# Shaping a minibinder for a DUF5666 domain

The binder covers a surface of β-strands and adjoining loops, where valine, leucine and isoleucine side chains lie among aspartates and accessible backbone groups. This surface belongs to the DUF5666 domain-containing protein of *Candidatus* Acidoferrum panamensis, and the 75-residue minibinder meets it with its first two helices. All structures and binding outcomes here are computed; none comes from a measurement.

Target sequence: MPVIQKEISVAANSVNDNILSGSSFEFLRSNSVVSIGLTGSATGLVANIQSGADIVLEESPLIVKTTMPVIPDDFAYNDVGVAGDRLVLRVRNTTAGALTVRAIVQVTSL

Starting binder: SDLEERENRRAEEFFERMIEYYDRRLRAGEAENNPYFEMNVRNFFASFERFARRWGASPRLRERFERFRERFLAR

Computed backbone of the complex, before any changes:
């Protein structure tokens, strides 16, 4: 079961354009089920998710948790993606202090 | 084609399992105990509707989804 886990810092009033950039899951290799869990270290992080041209999650607050998201309880996104789609997981920190984003991404070929 | 049929079947099975999963959590009272549950379910609603538009949803799957949605909204 292929899974990628990410833990990154997002600076005050800043955006990480794509947590998945450069990873093996950035571009779907086949039609797939895509599941994404997201947690933030404090209130004030919001996510935007795109699959190809589709905006599939817009300005959604992250679950506040000091640990990695737990499968499946903390999945914020569960969908079917198309081969060749670029997955974009954009996270914006709306606060004056750096915050930590923890993400778990599972991609399962159909 | 055979590949497309398999993929459609597997996608339908995935959504069936997710509907059952969220319904179990709803029936267990999670809406009262998890402040993020409503957001997660509404994001799932959007995912289901995208799937239905792009891939088509069988009448059985659509009916199961609508029953869950009705229970969720009536809570």
């Amino acid at each position: 079961m292929p899974v990628i886990q990410k833990e990154i810092s997002v600076a005050a009033n800043s955006v990480n354009d794509n947590i998945l950039s450069g990873s093996s899951f950035e571009f779907l290799r086949s039609n797939s089920v895509v599941s994404i869990g997201l947690t933030g270290s404090a209130t004030g992080l919001v996510a935007n998710i795109q699959s190809g041209a589709d905006i599939v999650l817009e300005e959604s607050p992250l679950i506040v948790k000091t640990t990695m998201p737990v499968i499946p309880d903390d999945f914020a996104y569960n969908d079917v993606g198309v081969a060749g789609d670029r997955l974009v997981l954009r996270v914006r920190n709306t606060t004056a202090g750096a915050l930590t984003v923890r993400a778990i991404v599972q991609v399962t070929s159909l | 084609s055979d590949l497309e049929e398999r993929e459609n079947r597997r996608a339908e099975e995935f959504f069936e399992r997710m509907i059952e999963y969220y319904d179990r959590r709803l029936r267990a009272g999670e809406a009262e105990n998890n402040p993020y549950f409503e957001m997660n379910v509404r994001n799932f609603f959007a995912s289901f509707e995208r799937f239905a538009r792009r891939w088509g949803a069988s009448p059985r799957l659509r009916e199961r989804f609508e029953r869950f949605r009705e229970r969720f909204l009536a809570r």

Each variant is made from, and compared with, the baseline: the best design so far. Replacements are always in the binder, and the residues they touch are marked as the target's.

## Glu7→Met + Tyr21→His + Arg25→Asn + Arg50→Ile

Glu7 hydrogen-bonds to target Asn31, Tyr21 and Arg25 to target Asp73, and Arg50 forms a salt bridge with target Asp79. What is the binding outcome?

Predicted binding is greatly impaired. No reliable pose emerges, so blaming the removal of these polar partners is only an inference.

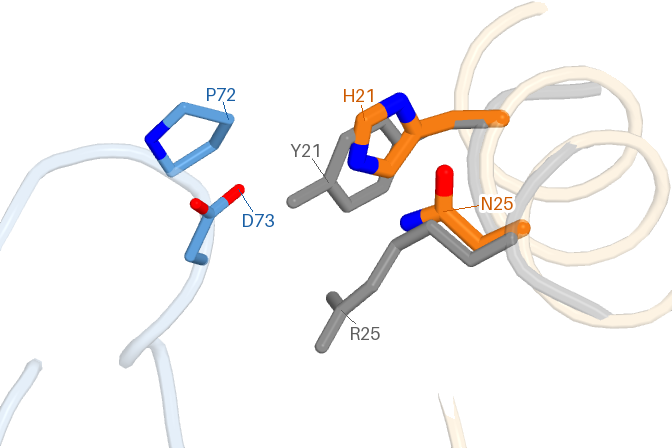
Tyr21→His + Arg25→Asn overlaid on the baseline pose near target Pro72 and Asp73, with old side chains gray, new ones orange and target residues blue. Here and below, any dashes link polar atoms that lie close in one sampled model; the text follows the consensus of the predictions, so the two can differ.

## Glu7→Gln + Phe14→Leu + Arg50→Trp

Glu7 touches target Asn31 and Leu110, Phe14 covers target Val33 and Asn78, and Arg50 meets target Val56 and Asp79. How does recognition change?

It worsens sharply in the prediction, leaving the binder's placement uncertain. One possible cause is that tryptophan cannot supply arginine's positive charge.

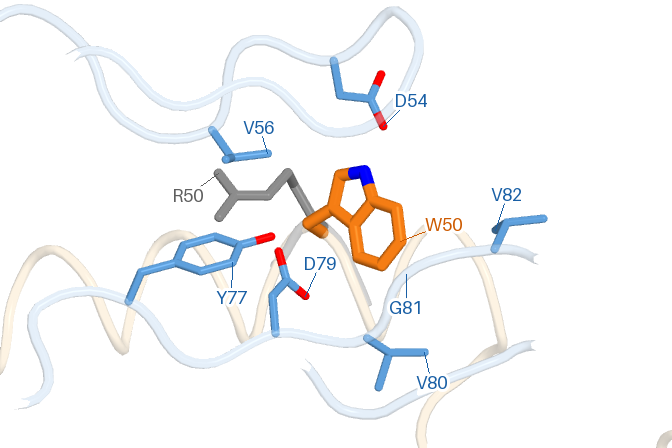
Arg50→Trp overlaid on the baseline pose near target Asp54, Val56 and Asp79.

## Arg10→Val + Phe14→His + Trp55→Met

Arg10 rests on target Leu110, Phe14 on target Val33 and Asn78, and Trp55 on target Asn31 and Val80. Does the association weaken or strengthen?

The modelled association weakens greatly. His14 adds a hydrogen bond to target Asn78, but Met55 keeps only target Val80, and binder Asn43 loses its backbone bond. The new bond may not repay the lost hydrophobic bulk.

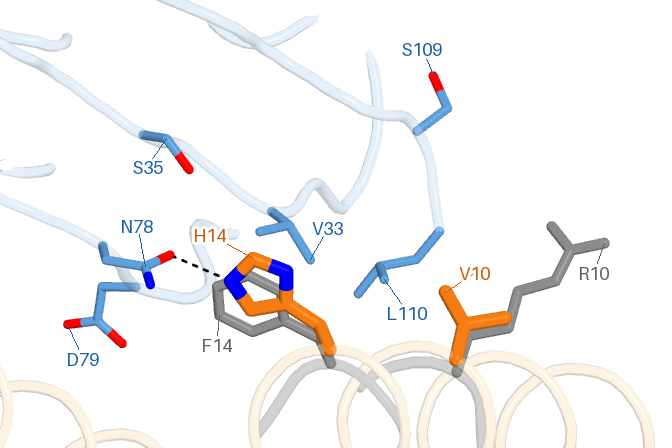
Phe14→His + Arg10→Val with target Val33, Asn78 and Leu110.

## Arg10→Asn + Phe14→Tyr + Arg25→Gln + Asn43→Ala

Arg10 touches target Leu110 and Phe14 target Val33 and Asn78, while Arg25 and Asn43 hydrogen-bond to the target backbone at Asp73 and Ala76. What happens to binding?

It is predicted to be impaired. Tyr14 gains a hydrogen bond to target Asn78, but Gln25 and Ala43 give up the backbone bonds, which plausibly help seat both helices.

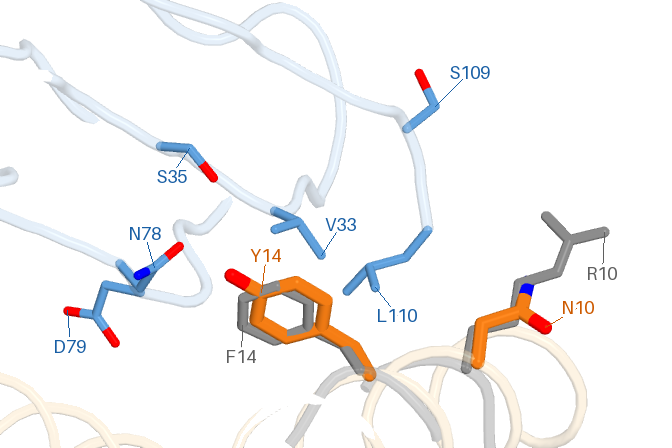
Phe14→Tyr + Arg10→Asn with target Val33, Asn78 and Leu110.

## Glu7→Asp + Met18→Leu + Asn40→Met + Trp55→Phe

Glu7 bonds to target Asn31, Met18 touches target Asn78, and Trp55 meets target Asn31 and Val80. Asn40 only grazes the target around Ile63 and Ala76. How is recognition altered?

Predicted recognition improves, and this variant becomes the baseline. Met40 settles against target Ile63 and Ala76, and Phe55 against target Val80 and Val82, while Asp7 and Leu18 keep the earlier partners. Better nonpolar packing along helix 2 is a likely reason, though no replacement is tested alone.

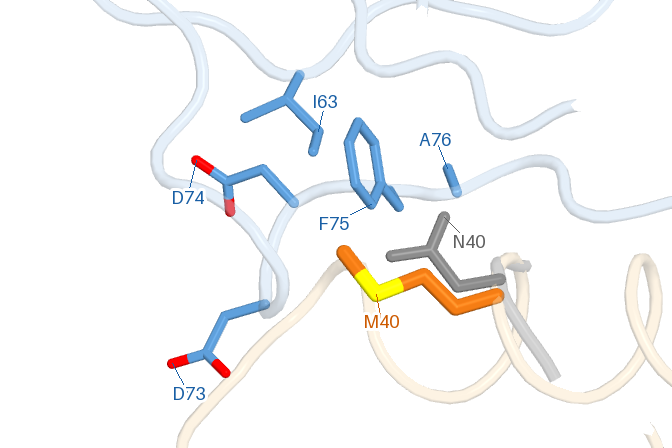
Asn40→Met with target Ile63, Phe75 and Ala76.

## Tyr21→Glu + Met39→Glu + Arg54→Tyr

Tyr21 contacts target Pro72 and Asp73, Met39 lies on target Pro61, and Arg54 pairs with target Asp54. Is the association weaker or stronger?

It is computed to be weaker. Glu39 hydrogen-bonds to target Ser60, but Glu21 brings negative charge close to target Asp73, and Tyr54 trades a salt bridge for a hydrogen bond. A more negative binder face probably suits this acidic surface poorly.

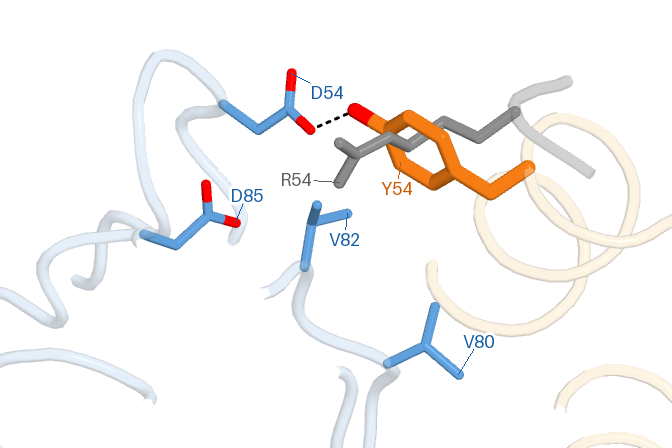
Arg54→Tyr with target Asp54, Val82 and Asp85.

## Asp7→Asn + Ser47→Glu + Arg54→Phe

Asp7 bonds to target Asn31, Ser47 to the backbone of target Asn78, and Arg54 pairs with target Asp54. How does binding fare?

Modelled binding is severely impaired, with no dependable pose. Glu47 may crowd the strand and repel target Asp79, while Phe54 cannot form a salt bridge.

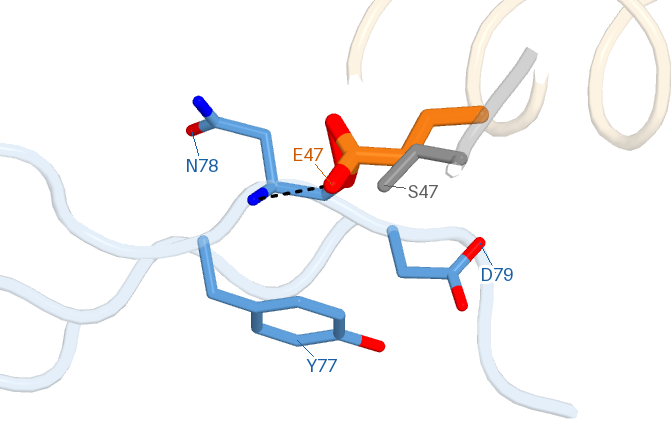
Ser47→Glu with target Tyr77, Asn78 and Asp79.

## Arg10→Val + Phe15→Ser + Tyr22→Thr + Asn43→Phe

Arg10 holds target Leu110, Phe15 covers target Val80, Tyr22 brushes target Phe75 and Asn78, and Asn43 meets target Leu57 and Ala76. What becomes of recognition?

It is predicted to be far worse, and the binder cannot be placed reliably. Phenylalanine lacks Asn43's hydrogen-bonding amide, and removing two rings from helix 1 may loosen its packing.

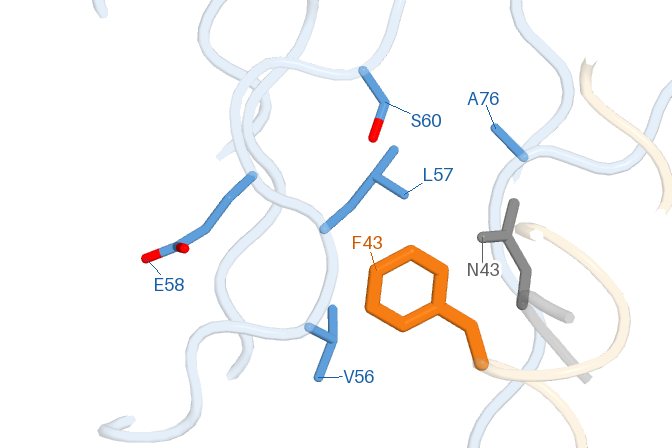
Asn43→Phe with target Leu57, Ser60 and Ala76.

## Asp7→Gln + Ala11→His + Met39→Leu + Asn43→Gln

Asp7 and Ala11 touch target Leu110, Met39 touches target Pro61, and Asn43 bonds to the backbone of target Ala76. Does the association tighten or loosen?

It loosens greatly in the model, with no trustworthy pose. Longer side chains at binder positions 7, 11 and 43 may not fit where the shorter ones do.

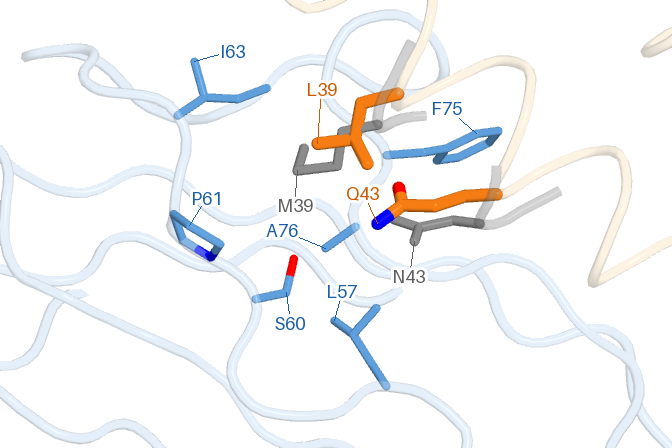
Asn43→Gln + Met39→Leu with target Leu57, Pro61 and Ala76.

## Phe15→Val + Leu18→Trp + Tyr21→Leu + Tyr36→Met

Phe15 touches target Val80 and Leu18 target Asn78; Tyr21 and Tyr36 hydrogen-bond to target Asp73 and Val64, respectively. What is the effect on binding?

Predicted binding is greatly impaired. Trp18 spreads over target Val33, Asn78 and Asp79, but Val15 hardly reaches target Val80, and the tyrosines' hydrogen bonds and binder Arg54's salt bridge disappear. One large new ring apparently cannot compensate for three removed elsewhere.

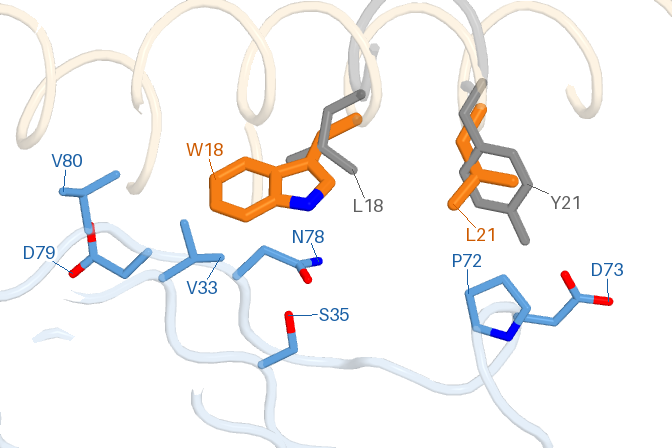
Leu18→Trp + Tyr21→Leu with target Val33, Pro72, Asp73 and Asn78.

## Ala11→Ser + Tyr36→Arg + Met40→Asn + Arg50→Lys

Ala11 sits against target Leu110, Tyr36 and Met40 share target Ile63, and Arg50 engages target Val56 and Asp79. How does recognition respond?

Computed recognition worsens sharply, and the pose is unresolved. Polar side chains probably suit target Ile63 poorly, and lysine, although positive, may not reproduce arginine's hydrogen bonding.

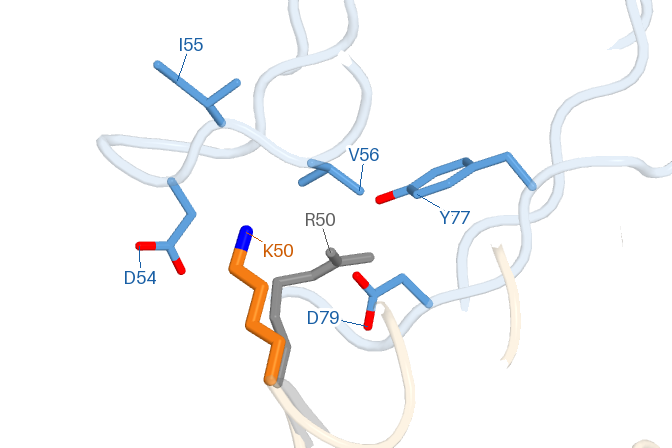
Arg50→Lys overlaid on the baseline pose near target Asp54, Val56 and Asp79.

## Asp7→Glu + Phe14→Trp + Met40→Gln + Arg54→Lys

Asp7 bonds to target Asn31, Phe14 covers target Val33 and Asn78, Met40 meets target Ile63 and Ala76, and Arg54 pairs with target Asp54. Does this variant weaken or strengthen the association?

It greatly weakens the predicted association. Glu7 and Lys54 preserve their polar links, but Trp14 touches only target Val33. Gln40 exchanges packing for backbone bonds to target Asp73 and Phe75, while binder Arg25 loses hold of that aspartate. This rearrangement may be the main cost.

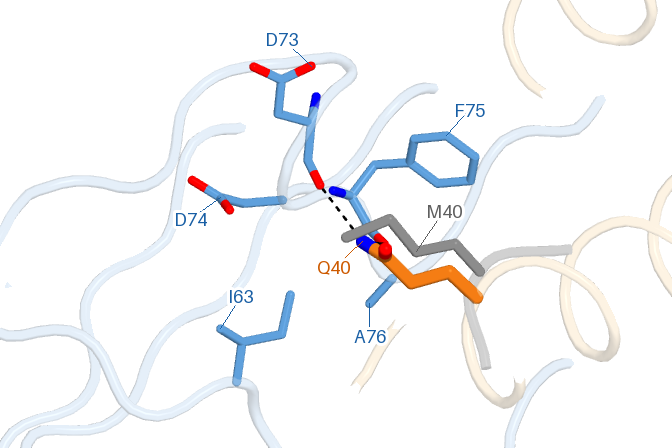
Met40→Gln with target Ile63, Asp73, Phe75 and Ala76.

## Arg10→Val + Leu18→Ser + Tyr22→Gln + Tyr36→Phe

Arg10 and Tyr36 bond to the target backbone at Leu110 and Val64, Leu18 touches target Asn78, and Tyr22 skims target Phe75. What binding outcome follows?

Binding is expected to be much poorer. Val10, Gln22 and Phe36 all pack against the target, but both backbone bonds vanish and Ser18 makes no lasting contact. Several losses probably add up.

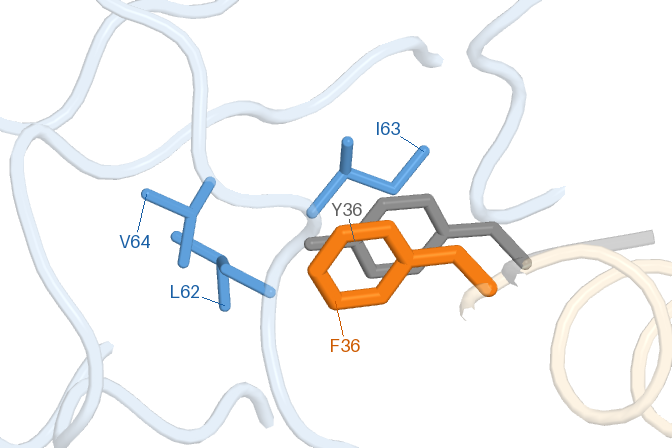
Tyr36→Phe with target Leu62, Ile63 and Val64.

## Phe14→Trp + Phe15→Tyr + Tyr21→Phe

Along helix 1, Phe14 covers target Val33 and Asn78, Phe15 touches target Val80, and Tyr21 meets target Pro72 and hydrogen-bonds to target Asp73. How does recognition change?

It improves in the prediction, making this variant the baseline. Trp14 extends across target Val33, Asn78, Asp79 and Val80, and Tyr15 keeps its contact. Phe21 packs against target Pro72 and Asp73 without hydrogen bonds, while binder Tyr22 gains one to the backbone of target Phe75.

Broader aromatic coverage may explain the gain. Yet Trp14 also appears in the much poorer variant containing Gln40, so it does not guarantee improvement.

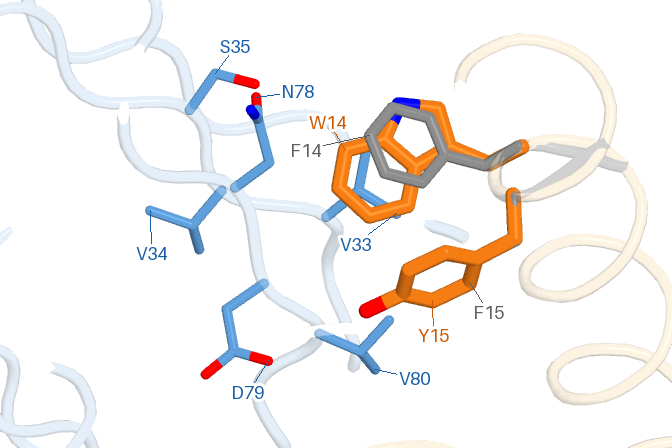
Phe14→Trp + Phe15→Tyr with target Val33, Asn78, Asp79 and Val80.

## Leu3→Phe + Arg10→Tyr + Arg54→Tyr + Phe55→Tyr

Leu3, ahead of helix 1, touches target Asn31. Arg10 holds target Leu110, Arg54 pairs with target Asp54, and Phe55 rests on target Val82. Is the association strengthened or weakened?

The modelled association is greatly weakened. Phe3 and Tyr55 reach target Leu110, but Tyr10 disengages and Tyr54 only grazes the surface. The missing salt bridge is a plausible contributor.

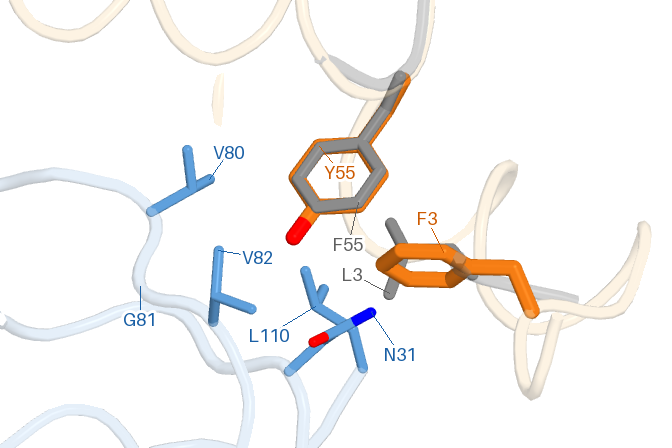
Phe55→Tyr + Leu3→Phe near target Asn31, Val80 and Leu110, with the baseline overlaid on the variant's pose.

## Asp2→Asn + Glu5→Ala + Phe48→Ile

None of these binder residues touches the target consistently. What happens to binding?

Predicted binding is essentially unchanged, and the baseline stays. The new side chains also make no lasting contact, which probably explains the tolerance, although binder Ser47 gains a hydrogen bond to target Asp79.

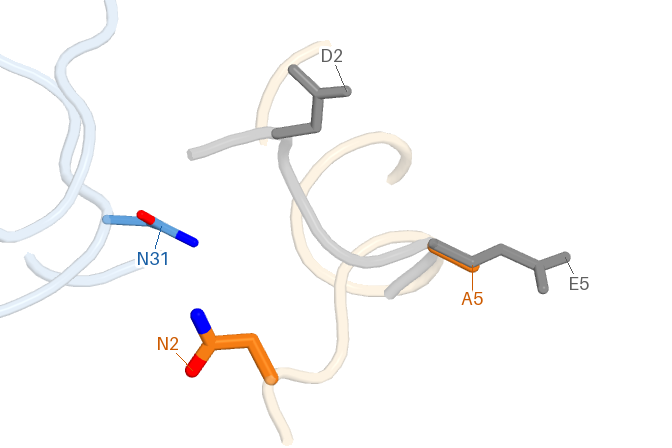
Asp2→Asn + Glu5→Ala and target Asn31, with the baseline overlaid on the variant's pose.

## Arg54→Lys + Glu66→Asp + Arg71→Ala

Arg54 pairs with target Asp54, whereas binder Glu66 and Arg71 lie on helix 3, outside the interface. How is recognition affected?

It stays about the same in the model, so the baseline is kept. Lys54 retains the salt bridge, suggesting that either positive side chain serves here.

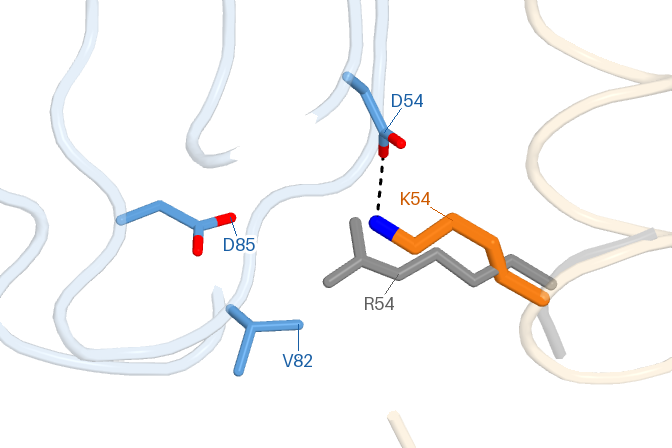
Arg54→Lys with target Asp54, Val82 and Asp85.

## Arg10→Leu + Tyr22→Phe + Arg54→Lys + Pro59→Glu

Arg10 and Tyr22 bond to the target backbone at Leu110 and Phe75, Arg54 pairs with target Asp54, and binder Pro59 lies outside the interface. Does the association weaken or strengthen?

It is predicted to do neither appreciably, and the baseline stands. Leu10 still touches target Leu110 and Lys54 keeps the salt bridge. Both backbone bonds are lost, so they appear dispensable in this setting.

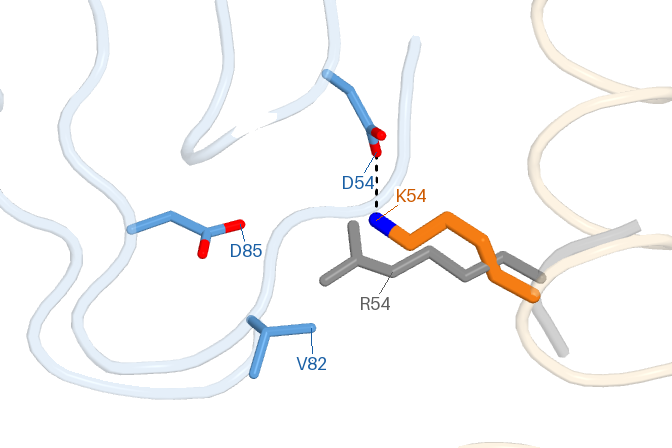
Arg54→Lys beside target Asp54, Val82 and Asp85.

## Asp7→Arg + Ala11→Gly + Tyr36→Arg + Asn43→Glu

Asp7 bonds to target Asn31, Ala11 touches target Leu110, and Tyr36 and Asn43 bond to the target backbone at Val64 and Ala76. How does binding fare?

Computed binding is severely impaired, with no credible pose. New charges beside nonpolar target residues may be costly, and glycine may destabilise helix 1.

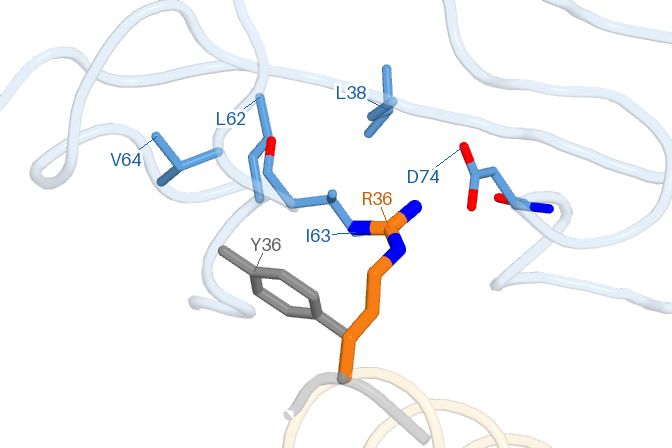
Tyr36→Arg overlaid on the baseline pose near target Leu62, Ile63 and Val64.

## The resulting design

The best design combines Glu7→Asp + Met18→Leu + Asn40→Met + Trp55→Phe with Phe14→Trp + Phe15→Tyr + Tyr21→Phe. Its predicted binding is far better than the starting binder's, and its interface is modelled with confidence.

Final binder: SDLEERDNRRAEEWYERLIEFYDRRLRAGEAENNPYFEMMVRNFFASFERFARRFGASPRLRERFERFRERFLAR

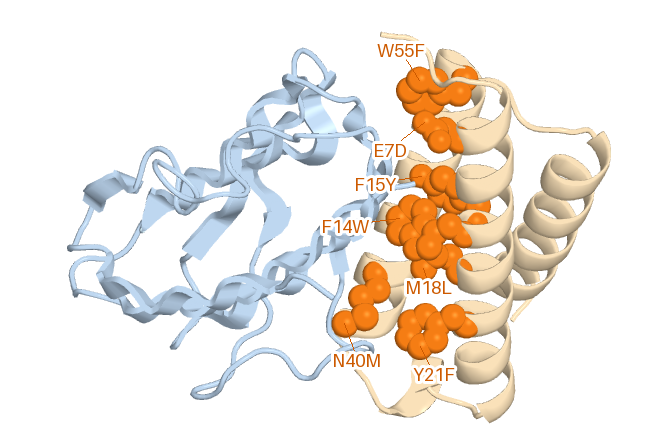
The whole final complex, with the target pale blue, the binder pale orange and side chains that differ from the start as orange spheres.

## What this target wants from a binder

Because replacements come in groups, preferences at single positions are inferences. On helix 1, the predictions favor aromatic rings at 14 and 15 over target Val33 and Val80, leucine at 18 against target Asn78, and a ring at 21 beside target Pro72. On helix 2, they favor methionine at 40 near target Ala76 and phenylalanine at 55 against target Val82.

They also favor keeping binder Arg25, Tyr36, Asn43 and Ser47, which hydrogen-bond to the target backbone, and positive charges opposite target Asp79 and Asp54: arginine at 50, and arginine or lysine at 54. Binder Leu10, Phe22 and the tested replacements outside the interface appear tolerated.

The predictions argue against placing acidic side chains near target aspartates, removing the salt bridges, or giving up nonpolar packing at binder positions 14 and 40 for an extra hydrogen bond.